A nanobody against an Asticcacaulis gene transfer agent family protein

A phenylalanine on a helix near the C-terminus, with an arginine right beside it, marks this site on the target, a gene transfer agent family protein from Asticcacaulis. Nothing here was measured: the structures and their effects on binding are computed predictions, best read as plausible guesses.

Target sequence: MSASDTPLINKARGEVVACIGGKDLRLCVTLKALAELETHFDVTGFEALAAKLATMGAKDVWAVLKALVLDEIELPVLHISLAEAIEAIVAAFRAMNDD

Starting nanobody: QVQLQESGGGLVQAGGSLRLSCAASGRTLFILATGWYRQAPGKEREFVATILVGGGTEYADSVKGRFTISRDNAKNTVYLQMNSLKPEDTAVYYCAAGVVFDLGRPVTDAGEYDYWGQGTQVTVSS

Folding the sequences together gives this model.
Amino acid sequence: MSASDTPLINKARGEVVACIGGKDLRLCVTLKALAELETHFDVTGFEALAAKLATMGAKDVWAVLKALVLDEIELPVLHISLAEAIEAIVAAFRAMNDD
Amino acid sequence: QVQLQESGGGLVQAGGSLRLSCAASGRTLFILATGWYRQAPGKEREFVATILVGGGTEYADSVKGRFTISRDNAKNTVYLQMNSLKPEDTAVYYCAAGVVFDLGRPVTDAGEYDYWGQGTQVTVSS
């Protein structure tokens, strides 16, 4: 029922929309995001990063979400549950696995 | 698309062993978990075992100590070594893979796995 509230996204680029803290935000696993995540987890390379993501702690979720969000928004001011953050992160990475 | 191909099923006598293989192809970059489910005739599909990219594993209670899941990253293949097989292990075994985080959601929930193989039959005779 909220098609008019949905941001425009480029699905071919791997962008997705997720509802986070009551807002529909655009997320994408960009090269910039991957570099930020490699820095956050202190790893180099896709395989090492994937291992860290698979077993990340709650403290890492904010960093991952922030790296993926394309919109200019202050994430700390949103009331975000762990479940909705994980769901959004999963959606963004699933989009990378699509051709 | 990610594609999963199971192999290694067959007929074996009780007490015997089989090794199942699940070879992944296609765009597998962020497949974070690969596991096995099984379904016997007339029963619901049940979790068997899963392995995370980082090496963590989880097993159903019914197979702990008898089954071992492992990964060969060079071959992009996950194995299920099944020892001390029992007639109740008879089922179609499905490989499943997905974007699964070991935080906030159970890694054993089949809904977490987006990609599924066609299945391989394991039959354990007494």
């Amino acid at each position: 029922m909220s098609a008019s509230d949905t941001p425009l996204i480029n699905k071919a680029r791997g962008e997705v929309v997720a509802c986070i803290g009551g807002k529909d935000l655009r997320l994408c696993v960009t090269l910039k995001a991957l570099a930020e995540l490699e820095t956050h987890f202190d790893v180099t390379g896709f395989e090492a990063l994937a291992a860290k993501l698979a077993t990340m702690g709650a403290k890492d979720v904010w960093a991952v979400l922030k790296a993926l969000v394309l919109d200019e928004i202050e994430l700390p001011v949103l009331h975000i549950s762990l479940a909705e953050a994980i769901e959004a992160i999963v959606a963004a990475f699933r989009a990378m696995n699509d051709d | 698309q990610v594609q999963l191909q199971e192999s290694g099923g067959g007929l074996v006598q009780a007490g015997g062993s089989l090794r199942l293989s699940c070879a992944a192809s296609g765009r597998t970059l962020f497949i974070l978990a690969t596991g096995w489910y099984r379904q016997a005739p007339g029963k619901e599909r049940e979790f068997v075992a899963t392995i995370l990219v980082g090496g963590g594993t989880e097993y159903a209670d019914s197979v702990k100590g008898r089954f071992t899941i492992s990964r060969d990253n060079a071959k992009n293949t996950v194995y299920l070594q099944m020892n001390s097989l029992k007639p109740e292990d008879t089922a179609v075994y499905y490989c499943a893979a997905g974007v699964v985080f070991d935080l906030g959601r159970p890694v054993t929930d089949a809904g977490e796995y987006d990609y599924w193989g066609q299945g391989t039959q394991v039959t354990v005779s007494s």

Numbering is sequential along each chain and follows no antibody scheme. Initially, the binder's Phe30 in CDR1 and Val99 in CDR3 both met that phenylalanine, target Phe93, while binder Asp114 formed a salt bridge with target Arg94. Each design was built on the best so far, the incumbent, and compared with it.

The first design combined V99I and E112Y in CDR3, and predicted affinity fell sharply. Binder Val99 had rested against target Val90, Phe93 and Arg94, while binder Glu112 only grazed that arginine. The variant could not be placed reliably. Both substitutions added bulk, but neither could be blamed individually.

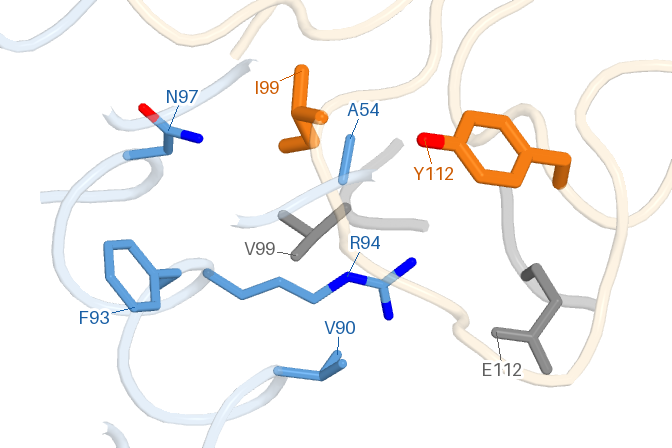
V99I and E112Y with target Val90, Phe93 and Arg94, showing old side chains in gray, new ones in orange and target residues in blue. Here and below, any dashes link polar atoms that lie close in one sampled model; the text follows the consensus of the predictions, so the two can differ.

G56D, in CDR2, left predicted affinity about level. The glycine had no steady partner, and the aspartate merely brushed target Thr55. Some contacts elsewhere lapsed at no evident net cost, including the hydrogen bond from binder Asn73 to target Glu47. The glycine stayed.

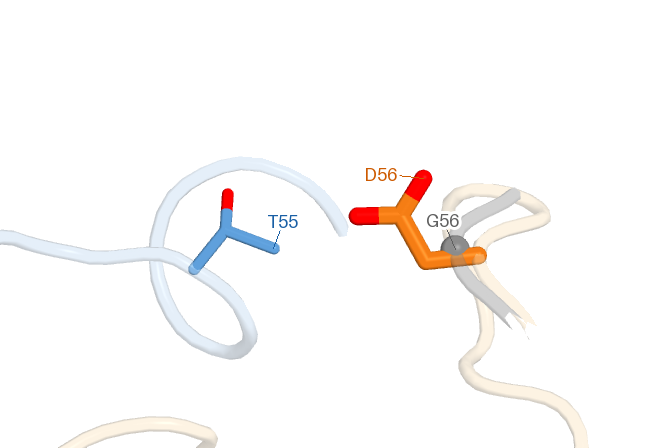
G56D with target Thr55.

F101Y, in CDR3, was far inferior by the score. The phenylalanine had nestled among target Leu53, Met56, Ile89 and Val90, whereas tyrosine gave no dependable binding mode. Its hydroxyl would presumably have to shed water in a greasy pocket with little to offer in return.

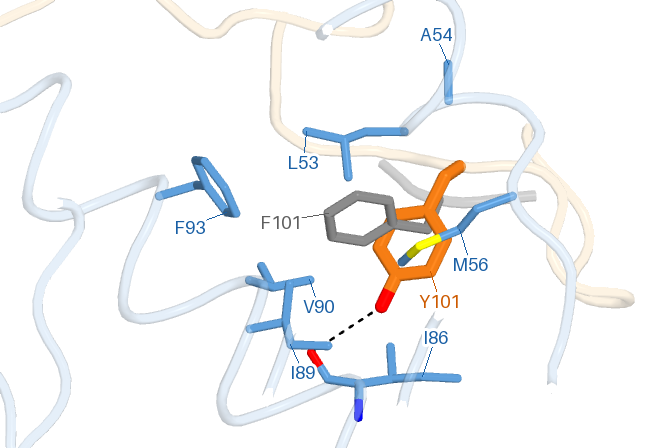
F101Y among target Leu53, Met56, Ile89, Val90 and Phe93.

With V53I in CDR2, the score hardly moved. Isoleucine lay against target Ala50 and Ala51 just as valine had, so the extra carbon apparently found nothing more to cover. The incumbent stood.

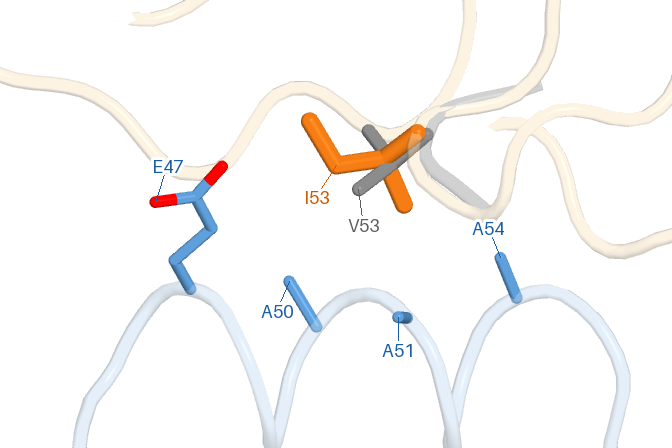
V53I near target Glu47, Ala50, Ala51 and Ala54.

E112Q, in CDR3, raised predicted affinity and was carried forward. Glutamine skimmed target Arg94 as lightly as glutamate had, but the backbone of neighbouring binder Gly111 gained a hydrogen bond to that arginine. Removing a negative charge near a positive one is not an obvious gain, so the benefit may have come from how the loop settled.

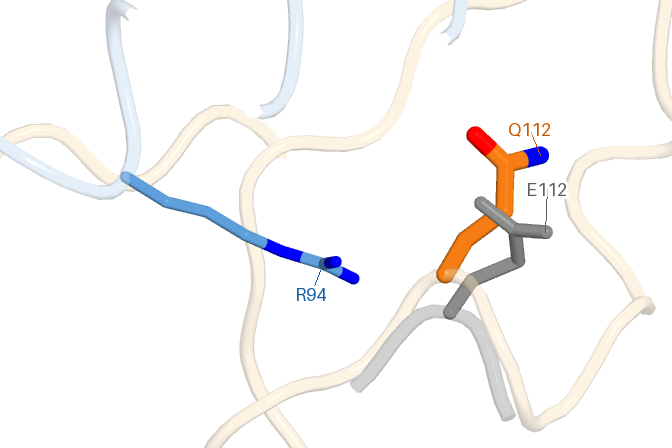
E112Q beside target Arg94.

L29I, in CDR1, scored on a par with the new incumbent and was not kept. Either isomer made only glancing contact with target Asn97, leaving little at the interface to distinguish them.

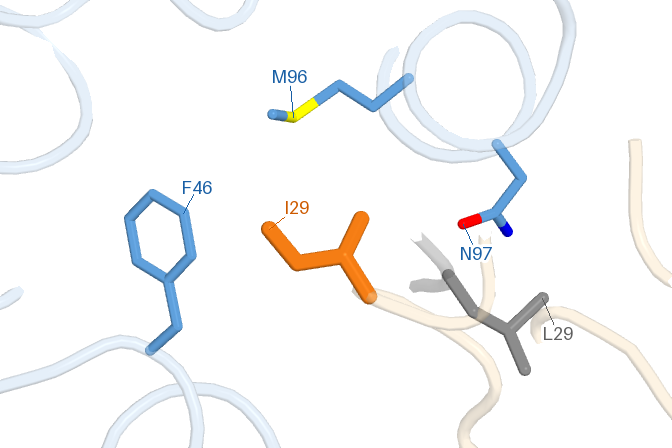
L29I with target Phe46, Met96 and Asn97.

Pairing V100P with the reversion Q112E, both in CDR3, lowered predicted affinity steeply. The replaced residues had only brushed target Ala54 and Arg94, respectively, yet no reliable complex emerged. Since the starting design had docked with glutamate, suspicion fell on the proline, though this pair did not isolate it.

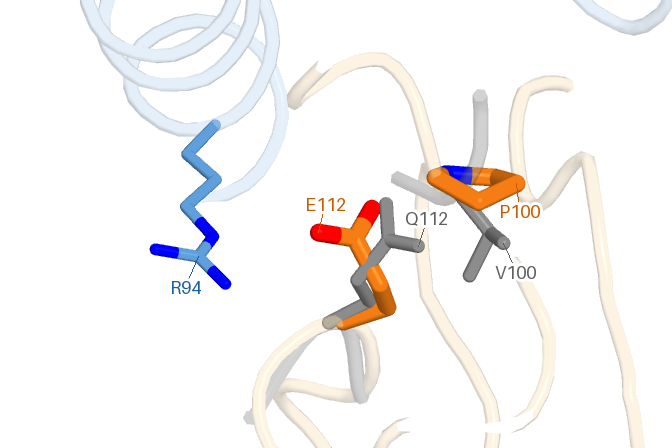
V100P and Q112E laid onto the earlier design's pose, with target Arg94.

L29H, back in CDR1, proved far inferior by the score. The leucine's faint contact with target Asn97 does not explain why the histidine variant lacked a convincing placement. As isoleucine was tolerated, an aliphatic side chain here may help to shape the loop itself.

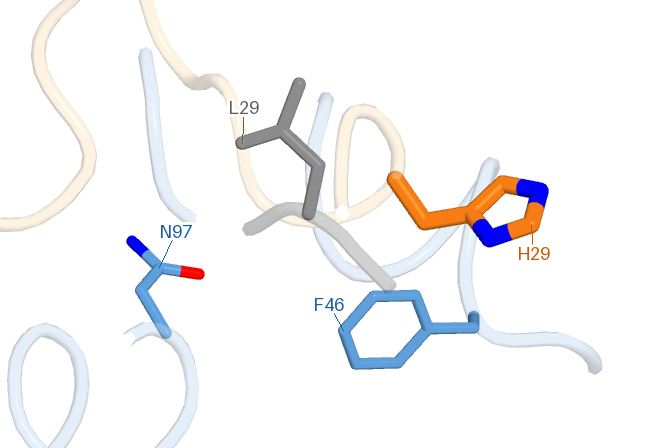
L29H superimposed on the earlier pose, near target Phe46 and Asn97.

The next design joined L32K in CDR1 to V99I in CDR3, and predicted affinity dropped heavily. Binder Leu32 had covered target Ala50 and Ala54, and binder Val99 the patch around target Phe93; the variant's orientation was uncertain. A charge on a nonpolar surface, crowding by isoleucine, or both could have been responsible.

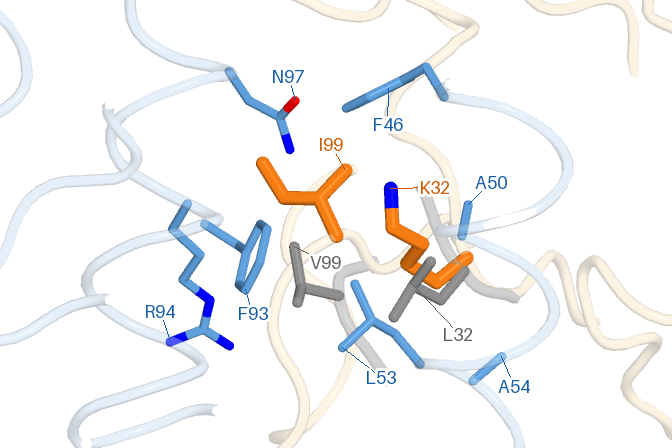
L32K and V99I laid onto the earlier pose, with target Ala50, Ala54, Phe93 and Arg94.

F30L, in CDR1, made no appreciable difference to the score. Leucine lost touch with target Leu53 but still met Phe46, Ala50 and Phe93, and its backbone kept the hydrogen bond to target Asn97. A smaller hydrophobe seemed sufficient, although the incumbent retained phenylalanine.

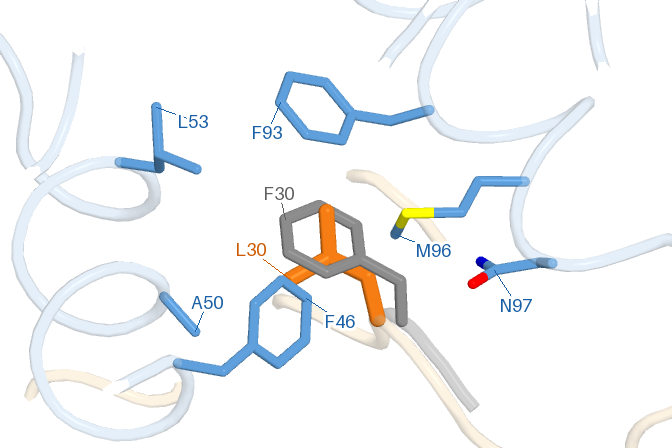
F30L among target Phe46, Ala50, Leu53, Phe93 and Asn97.

With L103N in CDR3, predicted affinity fell a long way. Leucine had leaned on target Gly57, Ala58 and Leu82, whereas asparagine made a hydrogen bond to the backbone of target Met56. The bond from binder Gly111 to target Arg94 also disappeared. The new polar contact was probably poor compensation for the nonpolar packing it replaced.

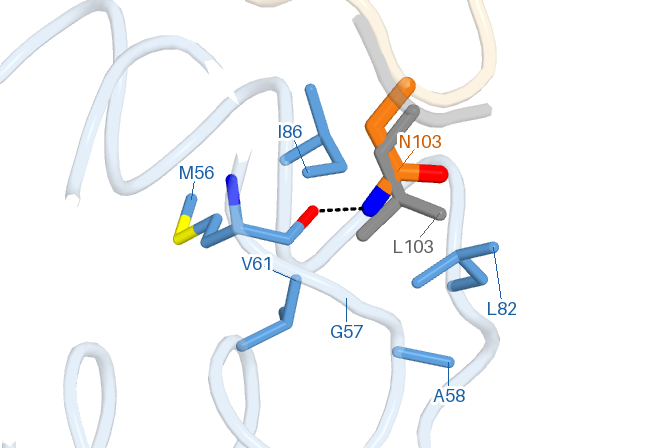
L103N with target Met56, Gly57, Ala58 and Leu82.

V100P on its own was far inferior by the score. Valine had scarcely reached target Ala54, yet proline left no trustworthy docking, so it could account for the earlier paired loss. Proline restricts the backbone and removes an amide hydrogen, which plausibly distorted CDR3 between the binder's contacting Val99 and Phe101.

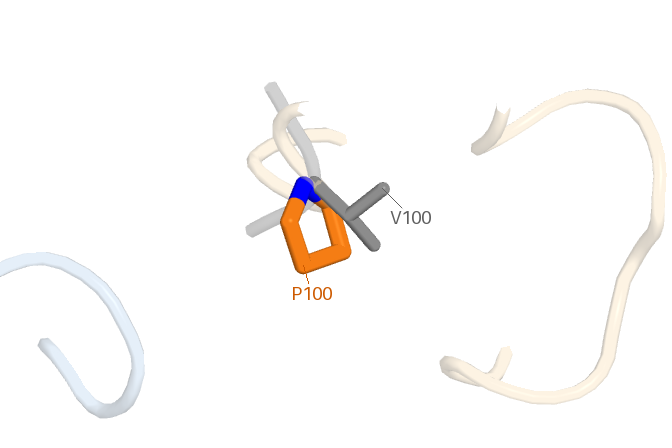
V100P, with no target residue close enough to be drawn.

F101N sent predicted affinity sharply down. With the ring gone from the pocket of target Leu53, Met56, Ile89 and Val90, the binder could not be positioned with confidence. Asparagine is smaller than phenylalanine and tyrosine larger, but both add polarity, which suggested that this pocket needs a fully nonpolar occupant.

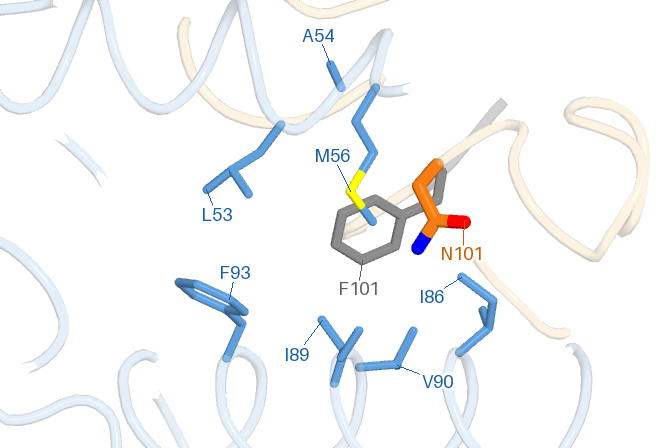
F101N overlaid on the earlier pose, among target Leu53, Met56, Ile89 and Val90.

D102R, in CDR3, was superior by the score and became the incumbent. Both residues made the same main-chain hydrogen bond to the backbone of target Ala54. The gains lay in CDR1, where binder Arg27 bonded to the backbone of target Asn97 and binder Phe30 regained contact with target Met96. The arginine itself found no new partner, so local contacts did not explain the benefit of reversing the charge.

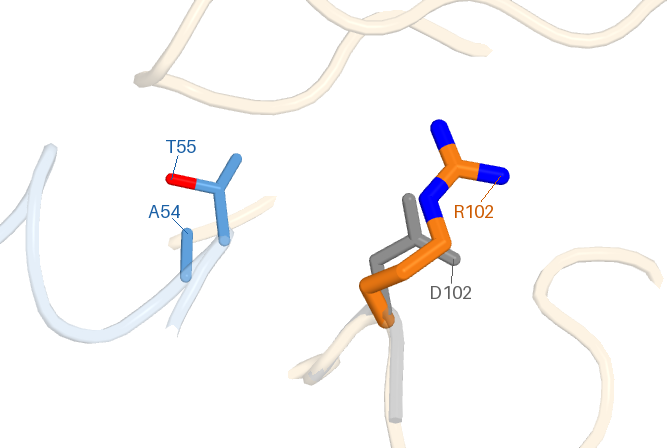
D102R beside target Ala54 and Thr55.

I31L in CDR1 came together with V100I in CDR3; predicted affinity rose, and both were kept. Binder Ile31 had only grazed target Asn97, but leucine settled against target Ala50, Leu53, Ala54 and Phe93. Nearby, binder Thr28 reached target Met96, and binder Leu32 exchanged target Ala50 for Asn97. Binder Ile100 remained as marginal to target Ala54 as valine had been. The contacts suggested a repacked CDR1, but the effects of the two substitutions were not separated.

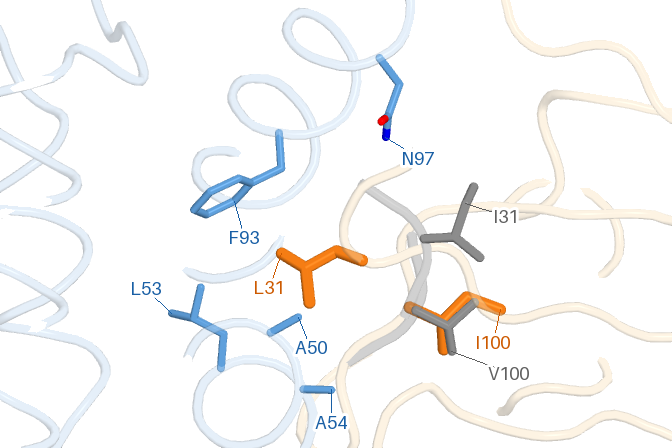
I31L and V100I with target Ala50, Leu53, Ala54, Phe93 and Asn97.

V53L, in CDR2, left predicted affinity essentially unchanged and was set aside. Valine now lay on target Ala50 and Ala54, and leucine shifted to Ala50 and Ala51. Binder Arg27 gained a salt bridge to target Asp99, while binder Leu31 withdrew from target Ala50 and Leu53, so gains and losses may have cancelled.

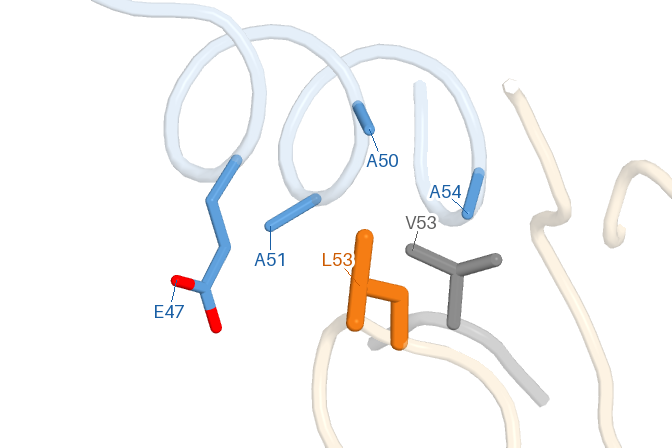
V53L near target Ala50, Ala51 and Ala54.

V99F, in CDR3, was greatly inferior by the score. The ring kept valine's contact with target Phe93 but left Val90 for Arg94 and Asn97. Binder Phe30 lost its backbone hydrogen bond to that asparagine, and binder Leu31 its contact with target Ala50. The larger side chain probably intruded where CDR1 had been seated.

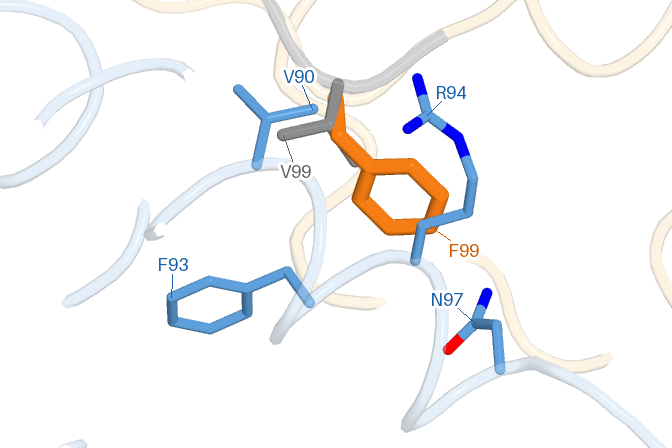
V99F with target Val90, Phe93, Arg94 and Asn97.

The best design overall carried I31L, V100I, D102R and E112Q. It was far superior to the start by the score, and its interface was predicted with confidence.

Final nanobody: QVQLQESGGGLVQAGGSLRLSCAASGRTLFLLATGWYRQAPGKEREFVATILVGGGTEYADSVKGRFTISRDNAKNTVYLQMNSLKPEDTAVYYCAAGVIFRLGRPVTDAGQYDYWGQGTQVTVSS

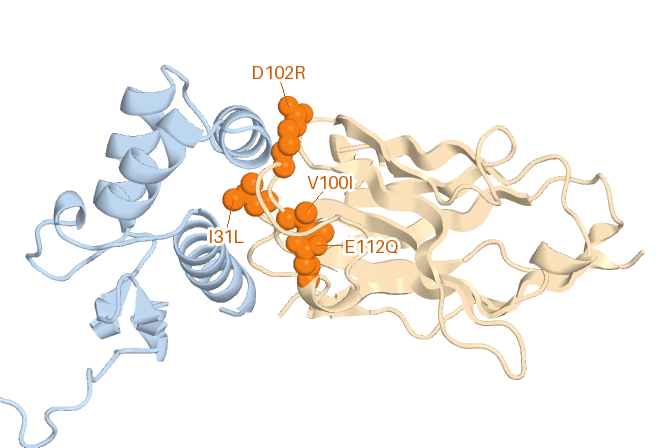
The whole final complex, with the target in pale blue, the binder in pale orange and the side chains that differ from the start as orange spheres.

Taken together, the predictions favored nonpolar side chains from CDR1 and CDR3 covering the helical surface around target Leu53, Val90 and Phe93. On the binder, that meant phenylalanine at 101, leucine at 103, a compact valine at 99, and phenylalanine or leucine at 30. Leucine at 31 joined this core, though it was tested only alongside isoleucine at 100, while position 53 accepted valine, isoleucine or leucine. Around the core, the backbones of binder residues 30 and 102 bonded to target Asn97 and Ala54, and binder Arg105 and Asp114 paired with target Glu87 and Arg94, respectively.

At the edges, the predictions preferred arginine at binder position 102 and glutamine at 112 to the original acids. They argued against polar replacements at 101 or 103, a bulky ring at 99, histidine at 29 and proline at 100. The last two are a caution that a residue can hardly touch the target and still matter, probably by holding its loop in shape.